The target is a putative acetyltransferase from Alphaproteobacteria.

Target sequence: MSAQALPAPALRPFLPADVPELAGIFRESIAELTGEDYSEAQQEAWMMLADDEQAFGAMLAGMLTIVATIGGMPVGFAALKGADHIDMIYVHPEFARRGVGSALCDALEKLAGARAAKRLTTDASDTARPFFERRGYLAQHRNTVMRGEEWLGSTRMEKALPAAGEGPAS

Starting nanobody, numbered sequentially along its chain: QVQLVESGGGLVQAGGSLRLSCAASGFTSDDYFMAWFRRAPGKEREFVAAIFISDGFLFYTDSVKGRFTISRDHAKNTVSLQMNSLRPEDTAVYYCATAIIGENKLYWGQGTRVTVSA

This is the structural model for those sequences.
Amino acid sequence: MSAQALPAPALRPFLPADVPELAGIFRESIAELTGEDYSEAQQEAWMMLADDEQAFGAMLAGMLTIVATIGGMPVGFAALKGADHIDMIYVHPEFARRGVGSALCDALEKLAGARAAKRLTTDASDTARPFFERRGYLAQHRNTVMRGEEWLGSTRMEKALPAAGEGPAS
Amino acid sequence: QVQLVESGGGLVQAGGSLRLSCAASGFTSDDYFMAWFRRAPGKEREFVAAIFISDGFLFYTDSVKGRFTISRDHAKNTVSLQMNSLRPEDTAVYYCATAIIGENKLYWGQGTRVTVSA
Repeated sequence: MSAQALPAPALRPFLPADVPELAGIFRESIAELTGEDYSEAQQEAWMMLADDEQAFGAMLAGMLTIVATIGGMPVGFAALKGADHIDMIYVHPEFARRGVGSALCDALEKLAGARAAKRLTTDASDTARPFFERRGYLAQHRNTVMRGEEWLGSTRMEKALPAAGEGPAS
Repeated sequence: QVQLVESGGGLVQAGGSLRLSCAASGFTSDDYFMAWFRRAPGKEREFVAAIFISDGFLFYTDSVKGRFTISRDHAKNTVSLQMNSLRPEDTAVYYCATAIIGENKLYWGQGTRVTVSA
């Protein structure tokens, strides 16, 4: 008996009522997907960002945050800071490798282009770096960030975007 | 104060068309989205379509792609939902909603009823 394919994710804007579910996705994604690249202590320090749900929600509301849903249930989210920086992209582990991350990233790239961004940047975790590499982002330099008593490594990555307003060939 | 007023609901036969409008006022910024949600009898409210106002970027749930079009009339500060090829499962109360980027608050209209008969 073959498994049925999951429906493609639908995208929508972030809503304040989403915060508890998105905080859960954030924590579960870190806990379940990053353990080959980060220690448990690093993962716990990273997850603390979502401990204050009011602050977490205010942060998401301050960016262009989009939510991916399947059957109306949030399964991932991503946030564009300003016009040109991917600040967050997280997918629930049960929906990893099912195109949710790609759908979110596609939308952010289009949104950035509509805002006249010439390039997108992100600070990719070691776990997320291969995803961005497959999407044509190029590593620029390495960063470390202290969270609590932990240092988390990441890589600044960039992708040039097509020029806004390119019309069809005539 | 942000205020949203929906109009355009009614009864229509399957395969028909209907246009909903949401008149919006009271915004202090152009950095907001307008969205349509719907609630069918006995079901939870679900997302239908949205537009980011400053960019014109559009979102649609899969079940309405190709049939529904969200659009903005800048002169009237109105967002519309053109609904074509209507099906009985589109029967719902349709709500306009908005949020301003940087505010952690969602504003809702009162809803307009759409009934699609077989």

All structures and binding outcomes here are computed predictions, and none comes from an experiment.

Does changing Phe59 to Asp in CDR2 give the binder better predicted affinity than the starting design has? No, predicted affinity is far poorer. Phe59 lies against the target's strand residues Leu11, Arg12, Pro13 and Ile66, whereas the Asp candidate cannot be placed reliably. A short, charged side chain probably suits this largely nonpolar patch poorly. The starting sequence remains the working design.

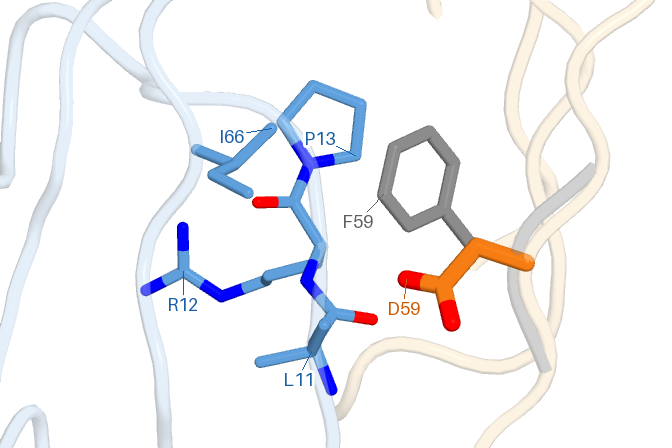
Phe59 to Asp laid onto the earlier pose, with the old side chain gray, the new one orange and target Leu11, Arg12, Pro13 and Ile66 blue. The close-ups each come from a single predicted structure, whose polar contacts are dashed; the description keeps to bonds found in a majority of the models.

Compared with the working design, does the candidate with Ala50 to Tyr in CDR2 show improved binding? No, predicted binding declines sharply, and Ala stays. Its methyl group touches target Pro13, and with Tyr no dependable complex emerges. There is probably too little room for a ring.

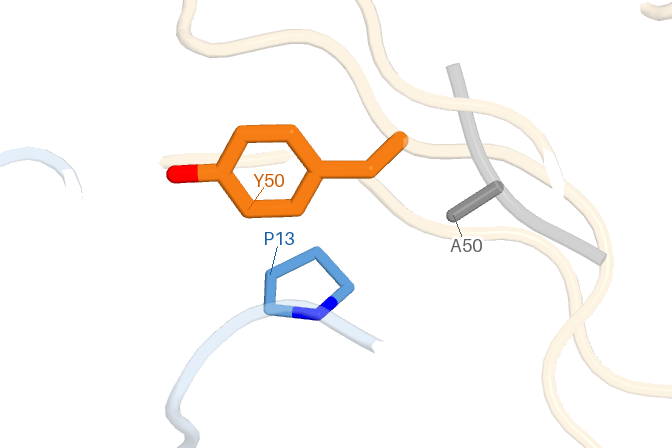
Ala50 to Tyr, shown with target Pro13.

Does binding rise after changing Phe33 to Met in CDR1? No, it is predicted to fall. Phe33 spans target Pro13 and the nearby loop residue Leu15, while Met reaches only Pro13. The broad ring seems to cover this surface better than a flexible chain, and it is retained.

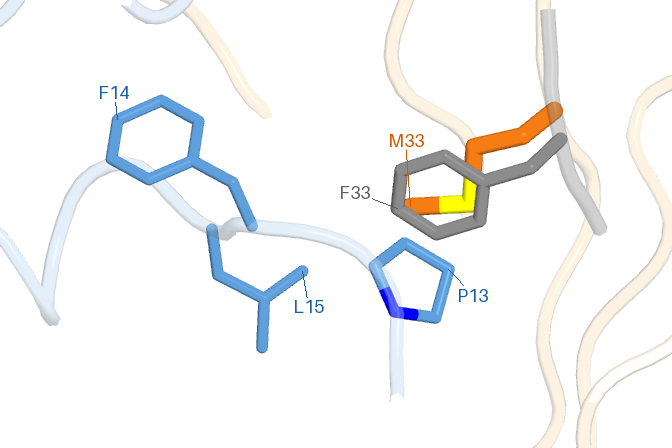
Phe33 to Met, shown with target Pro13, Phe14 and Leu15.

Does Phe59 to Tyr strengthen or weaken the complex? It greatly weakens the modelled complex, so Phe stays. Tyr adds only a hydroxyl to the ring that covers target Leu11, Arg12, Pro13 and Ile66, yet the binder's placement becomes uncertain. Together with the Asp result, this suggests a snug site that disfavors polar groups.

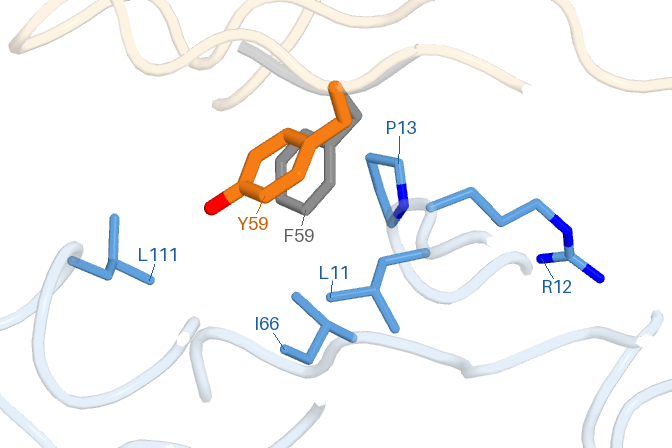
Phe59 to Tyr laid onto the earlier pose, with target Leu11, Arg12, Pro13, Ile66 and Leu111.

Would Asn104 to Val in CDR3 compromise the binder's hold on the target? Probably not, as the predicted hold stays about the same. Asn touches target Ala61, and Val instead touches Ala58 on the same helix. Trading one small contact for another appears to gain little, and the substitution is not kept.

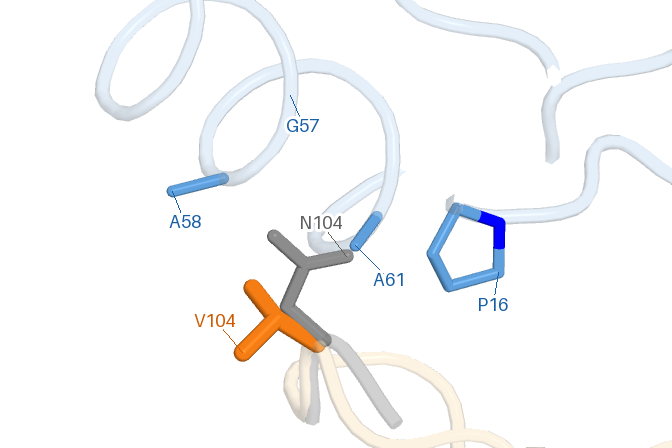
Asn104 to Val, shown with target Pro16, Gly57, Ala58 and Ala61.

Does Gly102 to Phe in CDR3 give better affinity than the working design has? No, computed affinity is poorer. The backbone hydrogen bond to target Ala61 survives, and the ring meets target Gly62. However, binder Ile101 loses contact with target Leu64, and binder Asn104 with Ala61. The added bulk may shift the loop, and Gly stays.

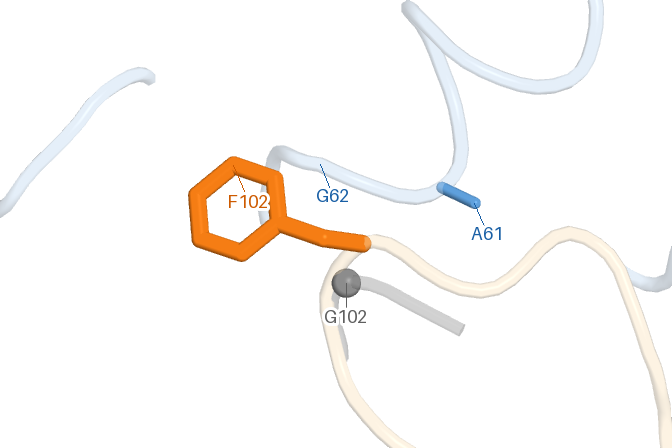
Gly102 to Phe, shown with target Ala61 and Gly62.

Compared with the working design, does the Asn104 to Phe candidate show improved binding? Yes, predicted binding improves greatly. Where Asn touches only target Ala61, Phe settles among Phe14, Pro16 and Val19 and the helix bearing Gln54, Gly57, Ala58 and Ala61. The small Gly and Ala residues probably leave a hollow that a ring can fill. Elsewhere, binder Ser54 gains a hydrogen bond to target Arg115. This candidate becomes the working design.

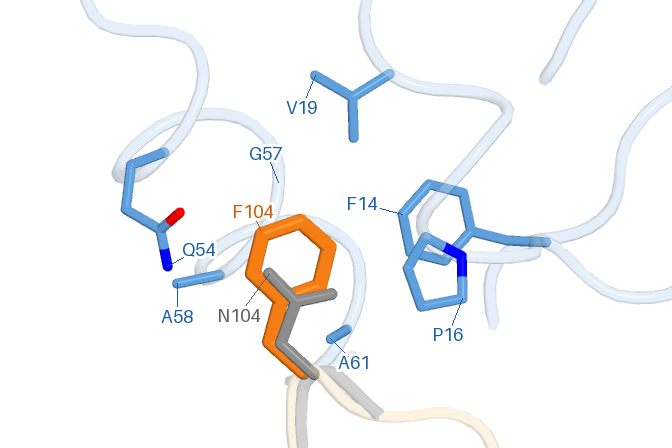
Asn104 to Phe, shown with target Phe14, Pro16, Val19, Gln54, Gly57, Ala58 and Ala61.

Does binding rise after changing Asp31 to Trp in CDR1? No, predicted binding falls steeply, so Asp stays. Its salt bridge to target Arg115 disappears, and Trp finds no lasting partner. Binder Tyr32 picks up target Leu64, but binder Phe57, Ile101 and Phe104 lose target Ala107, Leu64 and Ala61, respectively. The disturbance seems to spread well beyond the lost charge pair.

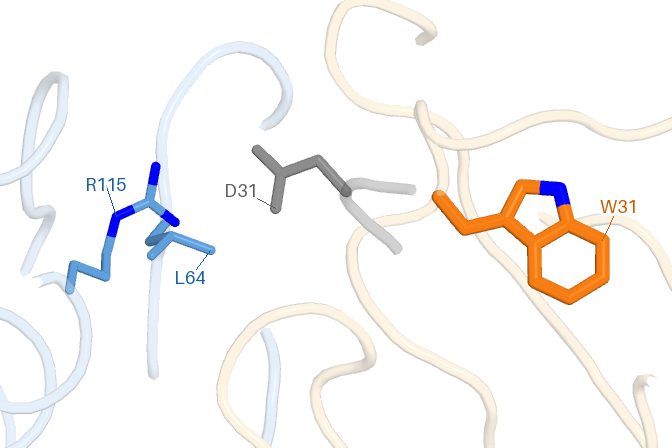
Asp31 to Trp, shown with target Leu64 and Arg115.

Does Ala50 to Ile strengthen or weaken the complex? It weakens the predicted complex severely and is set aside. Ala fits against target Pro13, while the Ile candidate has no trustworthy bound position. Since both a branched aliphatic chain and an aromatic one fare badly here, size is the likely limit.

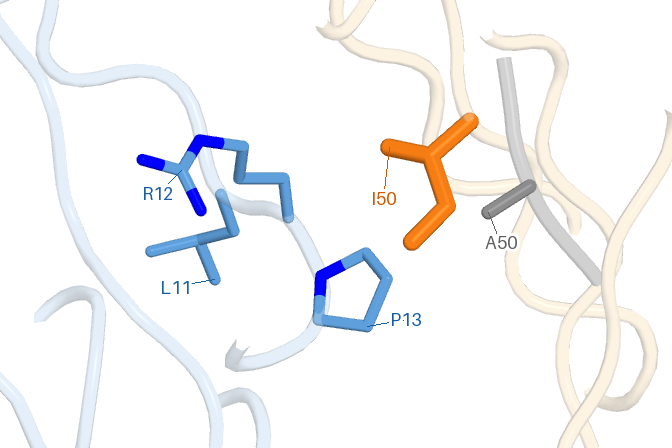
Ala50 to Ile, shown with target Leu11, Arg12 and Pro13.

Would Ser54 to Leu in CDR2 compromise the binder's hold? That is unlikely, as the hold is predicted to tighten. Ser forms a hydrogen bond with target Arg115, whereas Leu rests against that residue. Arginine has a long hydrocarbon stem, and covering it may be worth more than a hydrogen bond that water can also supply. Leu54 joins Phe104 in the working design.

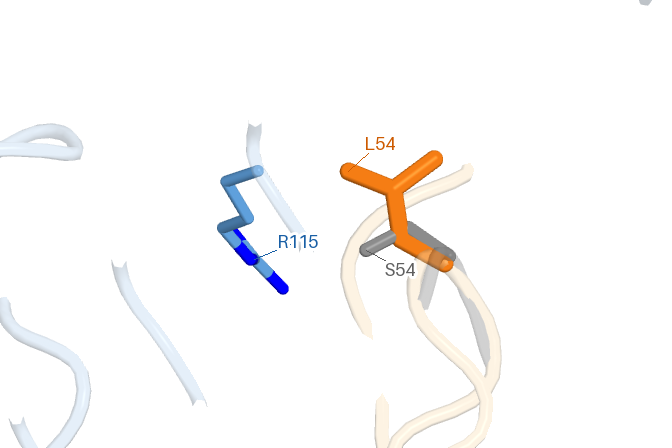
Ser54 to Leu, shown with target Arg115.

Does Asp55 to Glu in CDR2 give better affinity than the working design has? Yes, predicted affinity is better. Both acids form a salt bridge with target Arg115 and lie against Ala114 and Arg115, but Glu also reaches target Leu64 and Leu111. Its extra methylene apparently adds nonpolar contact while preserving the charge pair. Glu55 is carried forward.

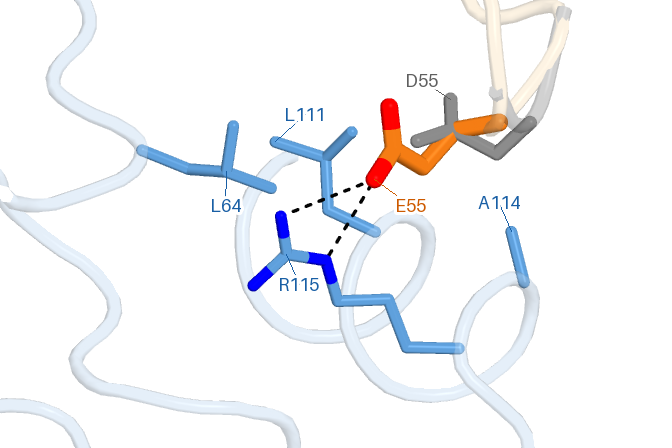
Asp55 to Glu, shown with target Leu64, Leu111, Ala114 and Arg115.

Compared with the working design, does the Gly102 to Tyr candidate show improved binding? No, computed binding declines sharply. Tyr touches target Gly62, but the backbone hydrogen bond to target Ala61 is gone. Binder Glu55 and Ile101 both lose target Leu64, and binder Phe104 loses target Gln54. As with Phe, a ring here seems to unseat other contacts, and Gly is retained.

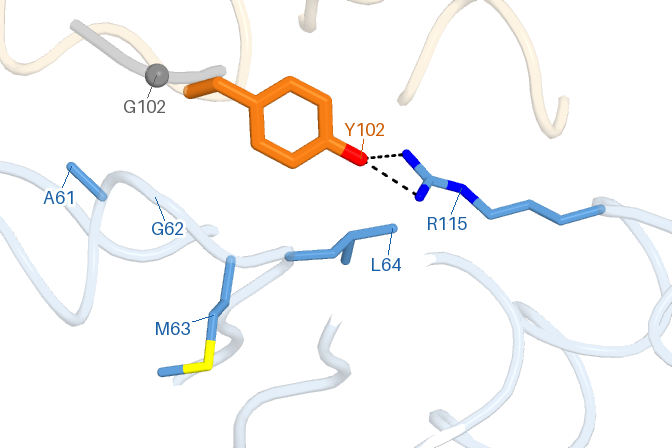
Gly102 to Tyr, shown with target Ala61, Gly62, Met63, Leu64 and Arg115.

Does binding rise after Asp31 to Trp, now that the binder carries Leu54 and Glu55? No, it is predicted to fall, though less steeply than before. This time Trp lies against target Leu64 and Arg115, but those contacts apparently do not repay the loss of the salt bridge to Arg115. Asp stays.

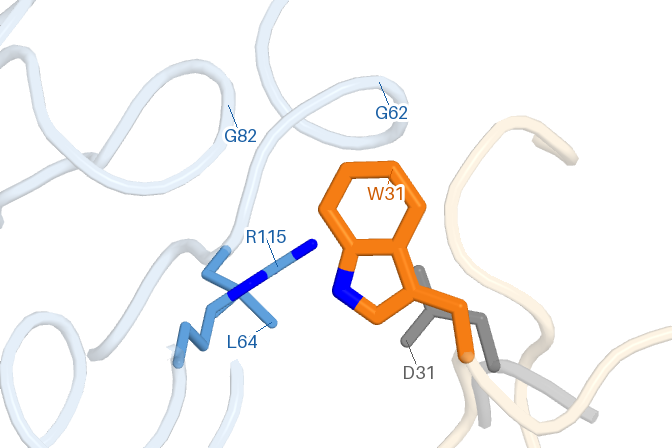
Asp31 to Trp, shown with target Gly62, Leu64, Gly82 and Arg115.

Does Phe104 to Leu strengthen or weaken the complex? It does neither, with predicted binding about level. Leu keeps contact with target Phe14, Pro16, Gly57 and Ala61 while giving up Val19, Gln54 and Ala58. Reaching the middle of this hollow may be what matters, and Leu is long enough where Val seems too short. The working design keeps Phe.

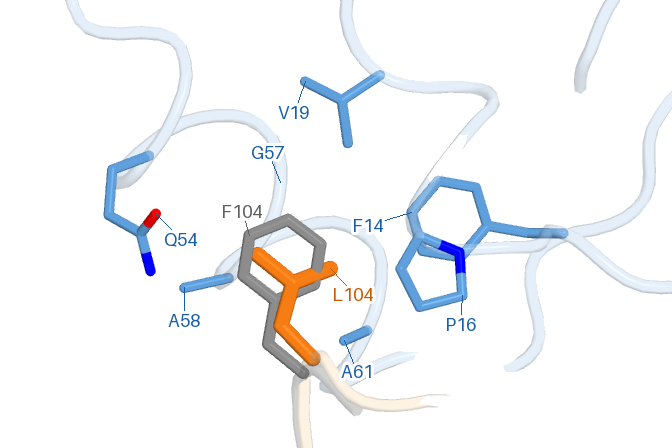
Phe104 to Leu, shown with target Phe14, Pro16, Val19, Gln54, Gly57, Ala58 and Ala61.

Would Ala99 to Arg in CDR3 compromise the binder's hold? Probably not, as the hold is expected to stay about the same. Ala makes no consistent contact, while Arg reaches target Phe14, Pro16 and Ala61 and forms a hydrogen bond with the Ala61 backbone. Meanwhile, binder Phe104 loses target Gln54, Ala58 and Ala61. The two side chains seem to compete for one surface, and Ala stays.

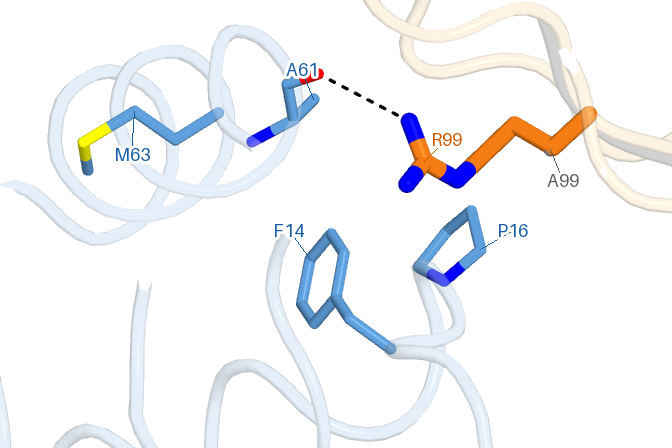
Ala99 to Arg, shown with target Phe14, Pro16, Ala61 and Met63.

The best design of the series combines Ser54 to Leu, Asp55 to Glu and Asn104 to Phe. It is predicted to bind far better than the starting design, and its interface is modelled with confidence.

Its sequence: QVQLVESGGGLVQAGGSLRLSCAASGFTSDDYFMAWFRRAPGKEREFVAAIFILEGFLFYTDSVKGRFTISRDHAKNTVSLQMNSLRPEDTAVYYCATAIIGEFKLYWGQGTRVTVSA

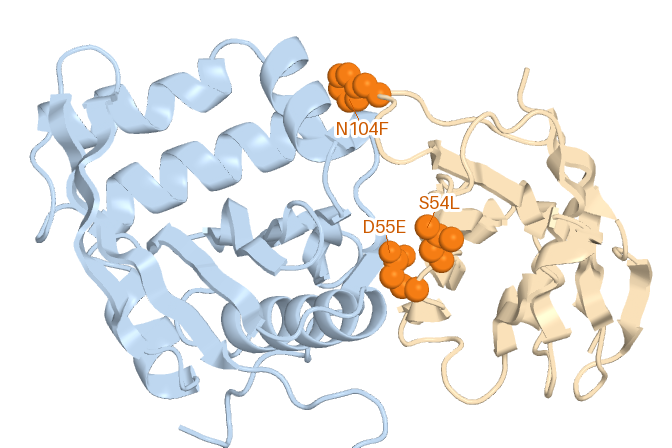
The whole final complex, with the target pale blue, the binder pale orange and the side chains that differ from the start as orange spheres.

Against this target, the predictions favor a broad nonpolar face over the stretch from Leu11 to Pro16. Binder Phe33 and Phe59 do best with their plain aromatic rings, and position 50 with a side chain as small as Ala. Binder Phe37, Phe47 and Leu106 also cover this stretch, while Phe52, Phe57 and Ile101 extend the interface toward target Leu64 and Leu111, although no candidate tests these positions.

In CDR3, the predictions favor a sizeable hydrophobic residue at 104, either Phe or Leu, and Gly at 102, whose backbone pairs with target Ala61. Around target Arg115, they favor acids, with Asp at binder position 31 and the longer Glu at 55. Leu is preferred to Ser at 54, though its contact with Arg115 does not persist in the final model, so the reason is uncertain.

They argue against polar groups at 59, bulk at 50, aromatic rings at 102, Met in place of the ring at 33, and trading the salt bridge at 31 for Trp. New contacts bring no predicted gain in the candidates where they displace the packing of other binder residues.